# Designing a minibinder against a bacterial GntR family regulator

How can a small protein hold on to a surface that is both greasy and acidic? This site on a bacterial GntR family transcriptional regulator sets hydrophobic side chains among glutamates, which are costly to bury without a partner.

Target sequence: MIDFNGTKPIYQEIVSFYEDLIDRGALKAGELMPSVREVAIEEKINPNTVEKAFTILVKEGYLKNIPKKGFFVLERSHPISKEKRLKTAVSALLSEGYKAEEIREALSELEERNDRDS

Starting binder, 67 residues: EEEEDEEDTPEDARRARRALRRLIRLMRRKGYSVRFALVLVRHRKRRGASERRLARLLQRIVRVFEQ

The binder's second helix lies across target F17, P34 and the acidic E38, E42 and E43, while its third helix meets target L21. All structures and binding outcomes here are computed, and none is measured. Each variant is built on and compared with the reference, the best design so far.

## 1. G31N, L40S and F65M

Do these mutations make a stronger predicted binder, a weaker one, or neither? Much weaker, with no reliable pose. Binder L40 and F65 both rest on target F17 in the reference, while G31 only grazes target E13. Disturbing that hydrophobic cluster is a likely cause, though no mutation is isolated.

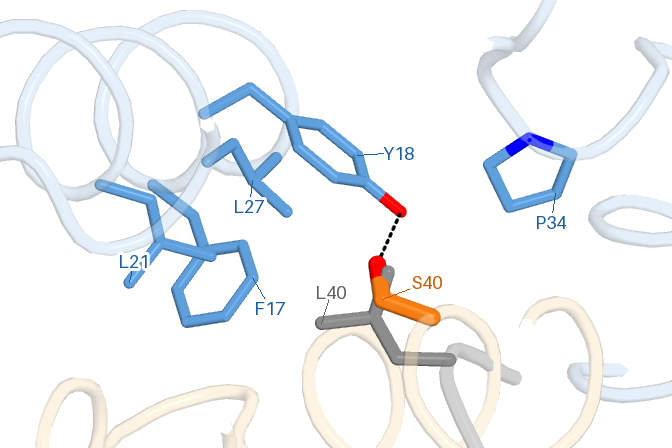
L40S near target F17 and P34, with the old side chain gray, the new one orange and target residues blue. Only one of the repeated predictions is pictured each time, with dashes for its possible hydrogen bonds; some don't hold up in repeat predictions, and the text doesn't count them.

## 2. G31S, R47M and F65R

Is this set favourable for predicted binding? No, it is strongly unfavourable, and no convincing complex emerges. F65R puts a charge where a ring lay against target F17 and L21, which is plausibly costly. The binder also changes at R47, which contacts target L32, and at G31, so the cause remains uncertain.

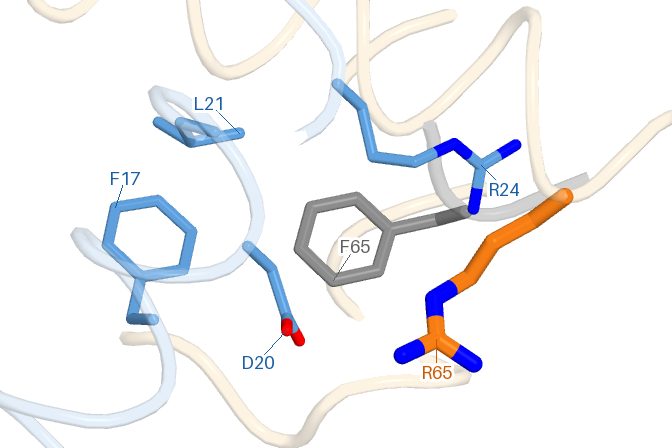
F65R near target F17 and L21, with the variant laid onto the earlier pose.

## 3. F36I and R60K

A colleague expects this variant to bind more poorly; does the prediction agree? It does. Binder I36 retains target I14 and F17 and gains Y18, but loses the ring's packing on I10, E13 and E43. Binder K60 lacks arginine's salt bridge to target E31 and hydrogen bond to the A26 backbone. Either loss could matter, as could binder Y32 losing its contacts.

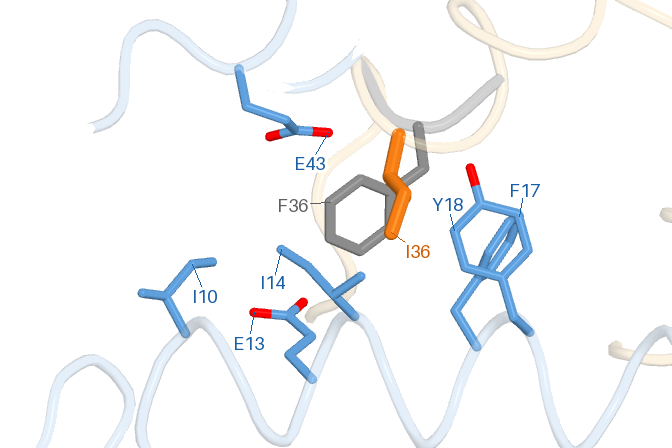
F36I among target E13, I14, F17, Y18 and E43.

## 4. V39I and H43W

Is predicted binding lost here? Yes, it declines sharply. Binder I39 trades target P34 and E42 for E43. Binder W43 still covers target L32, M33 and P34, but lacks histidine's hydrogen bond to the L32 backbone. Binder Y32 again loses its contacts, suggesting that the added bulk shifts the fit.

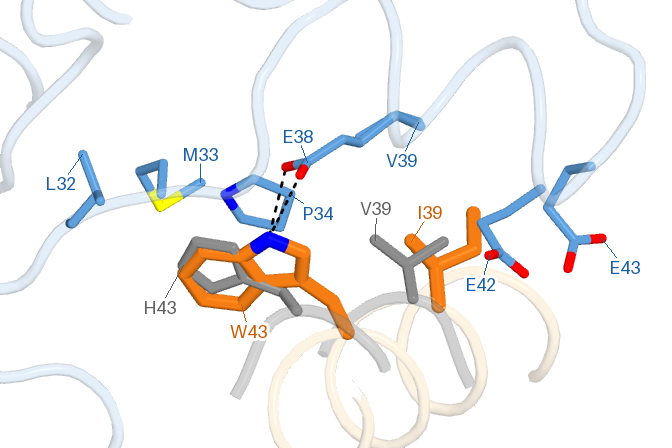
H43W and V39I beside target L32, M33, P34 and V39.

## 5. R42K and I61V

Stronger, weaker or unchanged? The predicted binding is stronger, and this variant becomes the reference. Binder K42 preserves the salt bridge to target E42, and V61 still touches target L21. Nearby, binder V64 gains a backbone hydrogen bond to target R24, while L40 leaves target P34. The mutated residues' own contacts do not explain the gain.

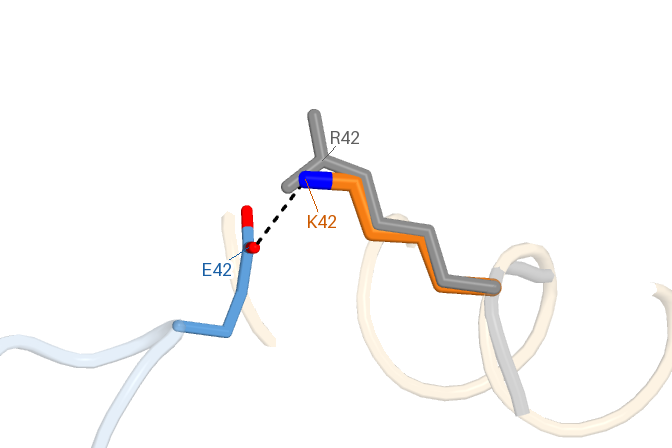
R42K beside target E42.

## 6. R44D and R47M

Would you call this pair favourable? The prediction is very unfavourable, with no dependable pose. Binder R44 pairs with target E31 in the reference, and aspartate would turn that attraction into repulsion. Yet R47M, beside target L32, has now appeared in two failed variants and may contribute.

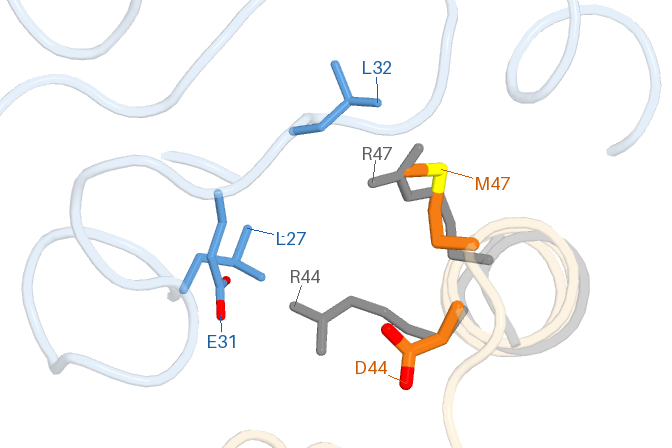
R47M and R44D near target E31 and L32.

## 7. L38I, K42E and R46W

Is our colleague right to expect poorer binding? Yes, it is predicted to be far poorer, and the binder finds no clear placement. Its K42 and R46 form salt bridges with target E42 and E38 in the reference. Reversing one charge and removing the other probably outweighs the modest L38I change beside target E42.

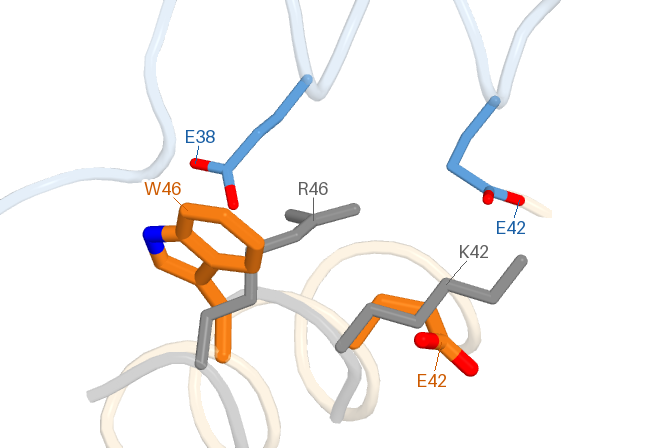
K42E and R46W near target E38 and E42.

## 8. F36R and R47Q

Does this pair cost us binding? No, predicted binding improves, and both mutations carry forward. Binder R36 still packs against target I14 and F17, as the ring did, and adds salt bridges to E13 and E43. Arginine's long stem and charged tip seem suited to this mixed patch, although Q47, now only brushing target L32, may share the credit.

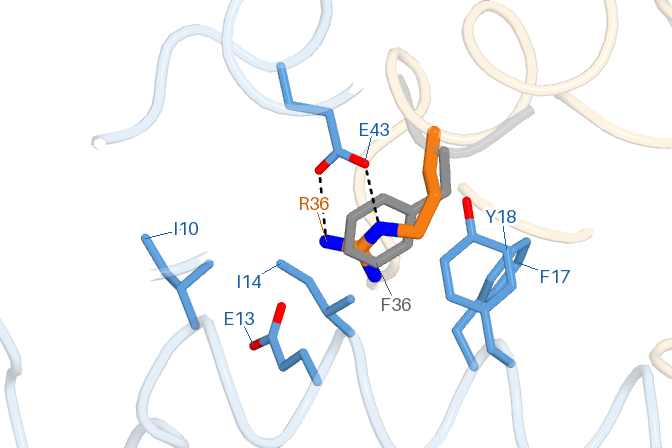
F36R among target E13, I14, F17 and E43.

## 9. R36E and F65W

Which way does this variant go: stronger, weaker or nowhere? It is predicted to be much weaker, without a trustworthy pose. Glutamate at binder position 36 would face the like charges of target E13 and E43. Tryptophan at 65 might also crowd target F17 and L21, and the effects cannot be separated.

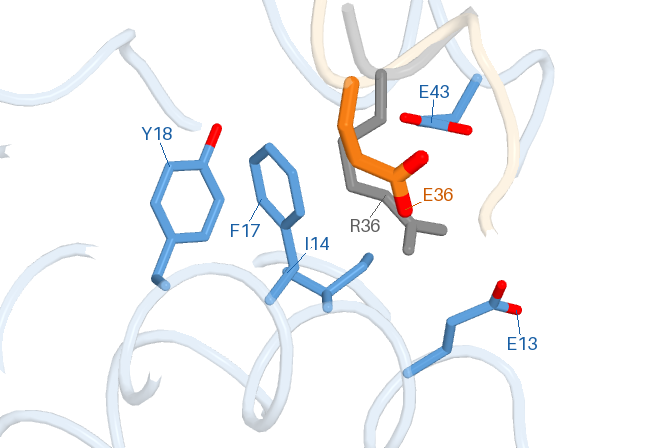
R36E near target E13, F17 and E43.

## 10. I24M, R46K and V61I

Could you say whether these mutations help? Their predicted effect is neutral, so the reference stays. Binder position 24 makes no lasting target contact either way, and K46 only skims target E38, where arginine formed a salt bridge. Binder I61 meets target L21 just as valine does, suggesting that either fits.

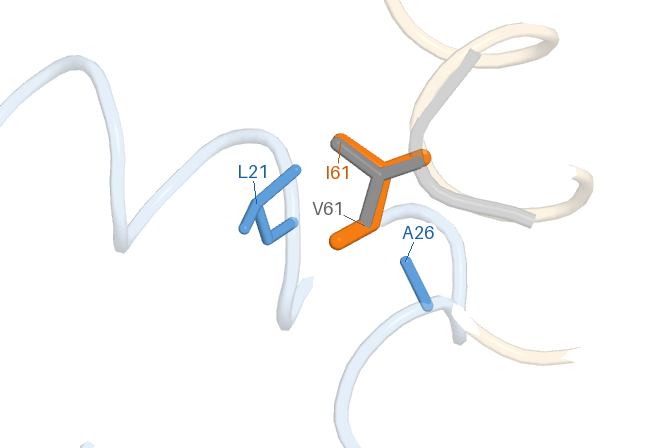
V61I near target L21 and A26.

## 11. V39H and V61F

Suppose someone claims this variant binds more poorly; are they right? By prediction, yes, and by a wide margin. Binder F61 contacts target A26 instead of L21. Binder H39 reaches target E38 but leaves E43, and K42 loses its salt bridge to target E42. The rings may be too large for spaces that suit valine.

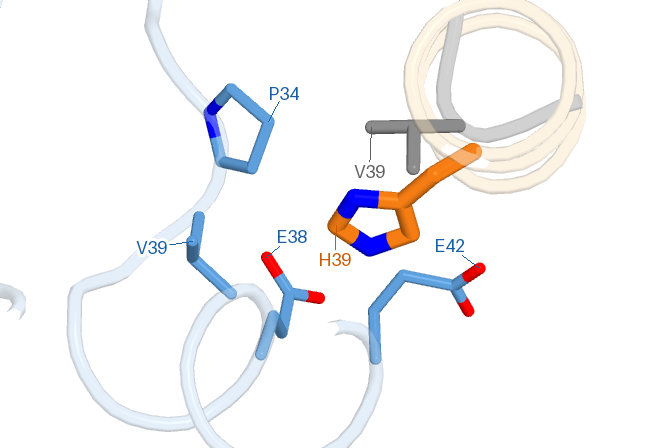
V39H near target P34, E38, V39 and E42, with the old binder laid onto the new pose.

## 12. R35Y and V61Y

Does predicted binding fall? Yes, steeply. Binder Y35 keeps its packing on target E43 and K44 and removes a like charge near K44. Binder Y61 extends from target L21 to A26 and L27. These contacts offer no clear explanation, but both variants with a ring at 61 fare badly.

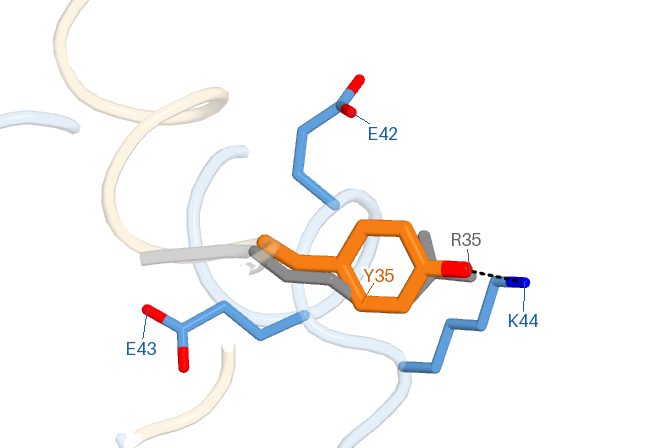
R35Y beside target E42, E43 and K44.

## 13. E6G, L38D and L57F

Where would you put this one: stronger, weaker or the same? Stronger in the prediction, making it the new reference. Binder F57 settles against target L27, which leucine hardly reached, and S33 gains hydrogen bonds to target E13 and E43. These gains may offset placing binder D38 near the like charge of target E42. Binder G6 has no steady contact, and no mutation can be credited alone.

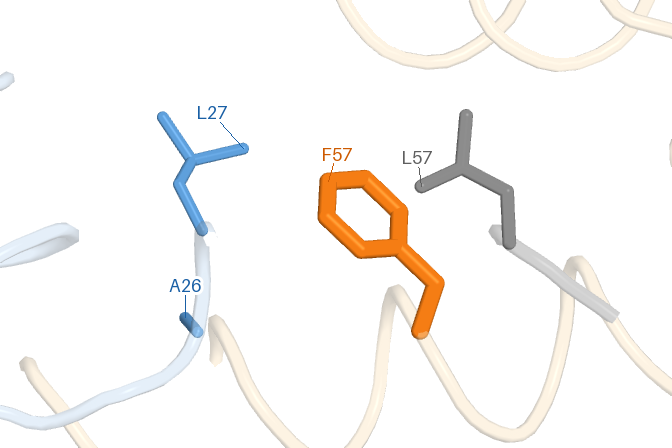
L57F beside target A26 and L27.

## 14. R36S and R46K

Is this a favourable change? No, predicted binding weakens. Binder S36 touches target F17 and hydrogen-bonds to E43, but lacks arginine's salt bridges to E13 and E43 and its packing on Y18. Binder K46 keeps the salt bridge to target E38 and appeared earlier in a neutral variant, so R36S is the likelier cause.

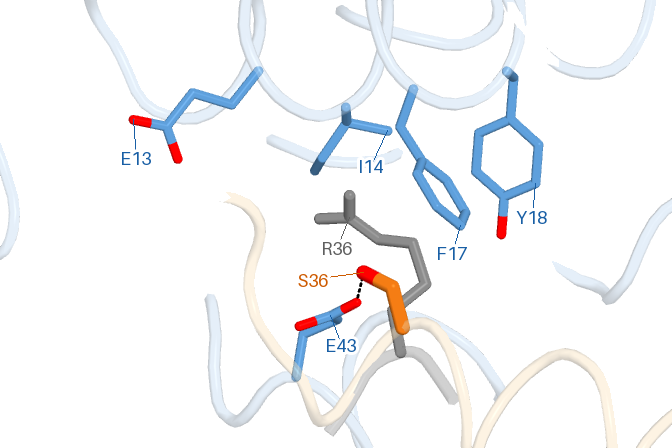
R36S near target E13, F17, Y18 and E43.

## 15. L40N and K42R

Our colleague again expects poorer binding; do you agree? The prediction does, emphatically, yielding no credible pose. K42R merely restores the starting residue opposite target E42. Suspicion therefore falls on L40N, which, like L40S, replaces a hydrophobic partner of target F17 with a polar one.

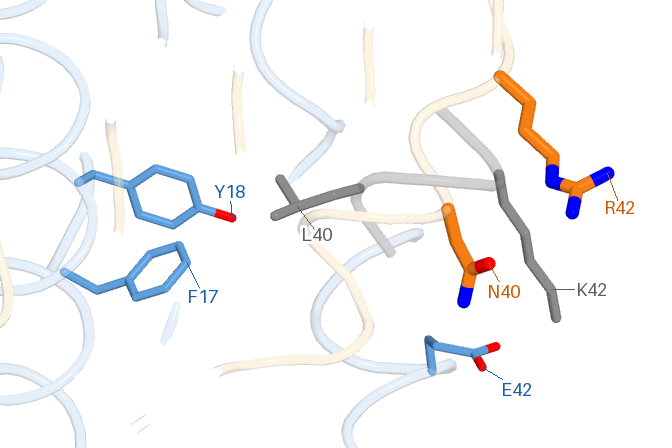
L40N and K42R near target F17 and E42, with the variant laid onto the earlier pose.

## 16. R35W, D38E and V39L

Is binding lost with these mutations? No, it is predicted to be preserved, and the reference stands. Binder W35 keeps target E43 and K44 but leaves E42, as does binder E38. Binder L39 retains all of valine's partners, including target P34, and adds target E38. Gains and losses may simply balance.

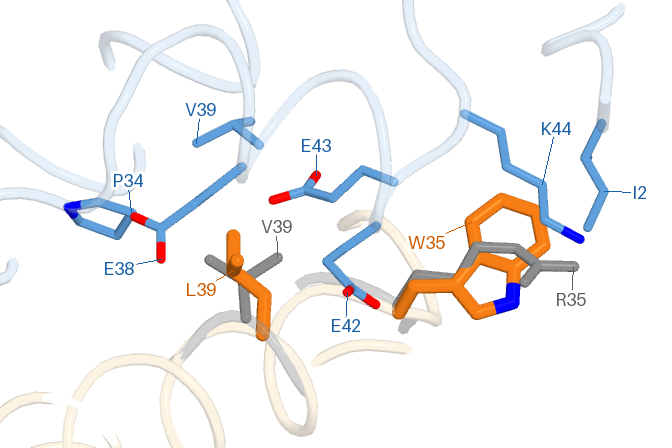
V39L and R35W near target P34, E38, E43 and K44.

## What the target wants

The best design is variant 13, which carries E6G, F36R, L38D, R42K, R47Q, L57F and I61V. It is predicted to bind far better than the start, with a confidently modelled interface.

Final sequence: EEEEDGEDTPEDARRARRALRRLIRLMRRKGYSVRRADVLVKHRKRQGASERRLARFLQRVVRVFEQ

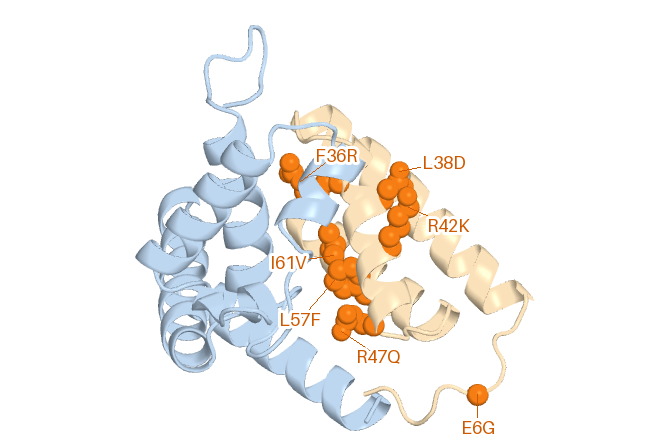
The final complex, with the target pale blue, the binder pale orange and side chains changed from the start as orange spheres.

Because mutations come in groups, preferences at single positions are inferences. The predictions favor a hydrophobic centre: binder L40 and F65 on target F17, valine or isoleucine at 61 on target L21, and F57 on target L27. Valine or leucine at binder 39, together with H43, covers target P34.

Around that centre, they favor positive side chains facing the target's glutamates. Binder R36 spans target E13 and E43 while packing on F17, and binder K42, R44 and R46 pair with target E42, E31 and E38, respectively. Binder positions 35 and 38 appear more tolerant.

The predictions argue against acids at binder 36, 42 or 44, shorter side chains at 36, polar residues at 40, rings at 39 or 61, and replacing H43 or F65.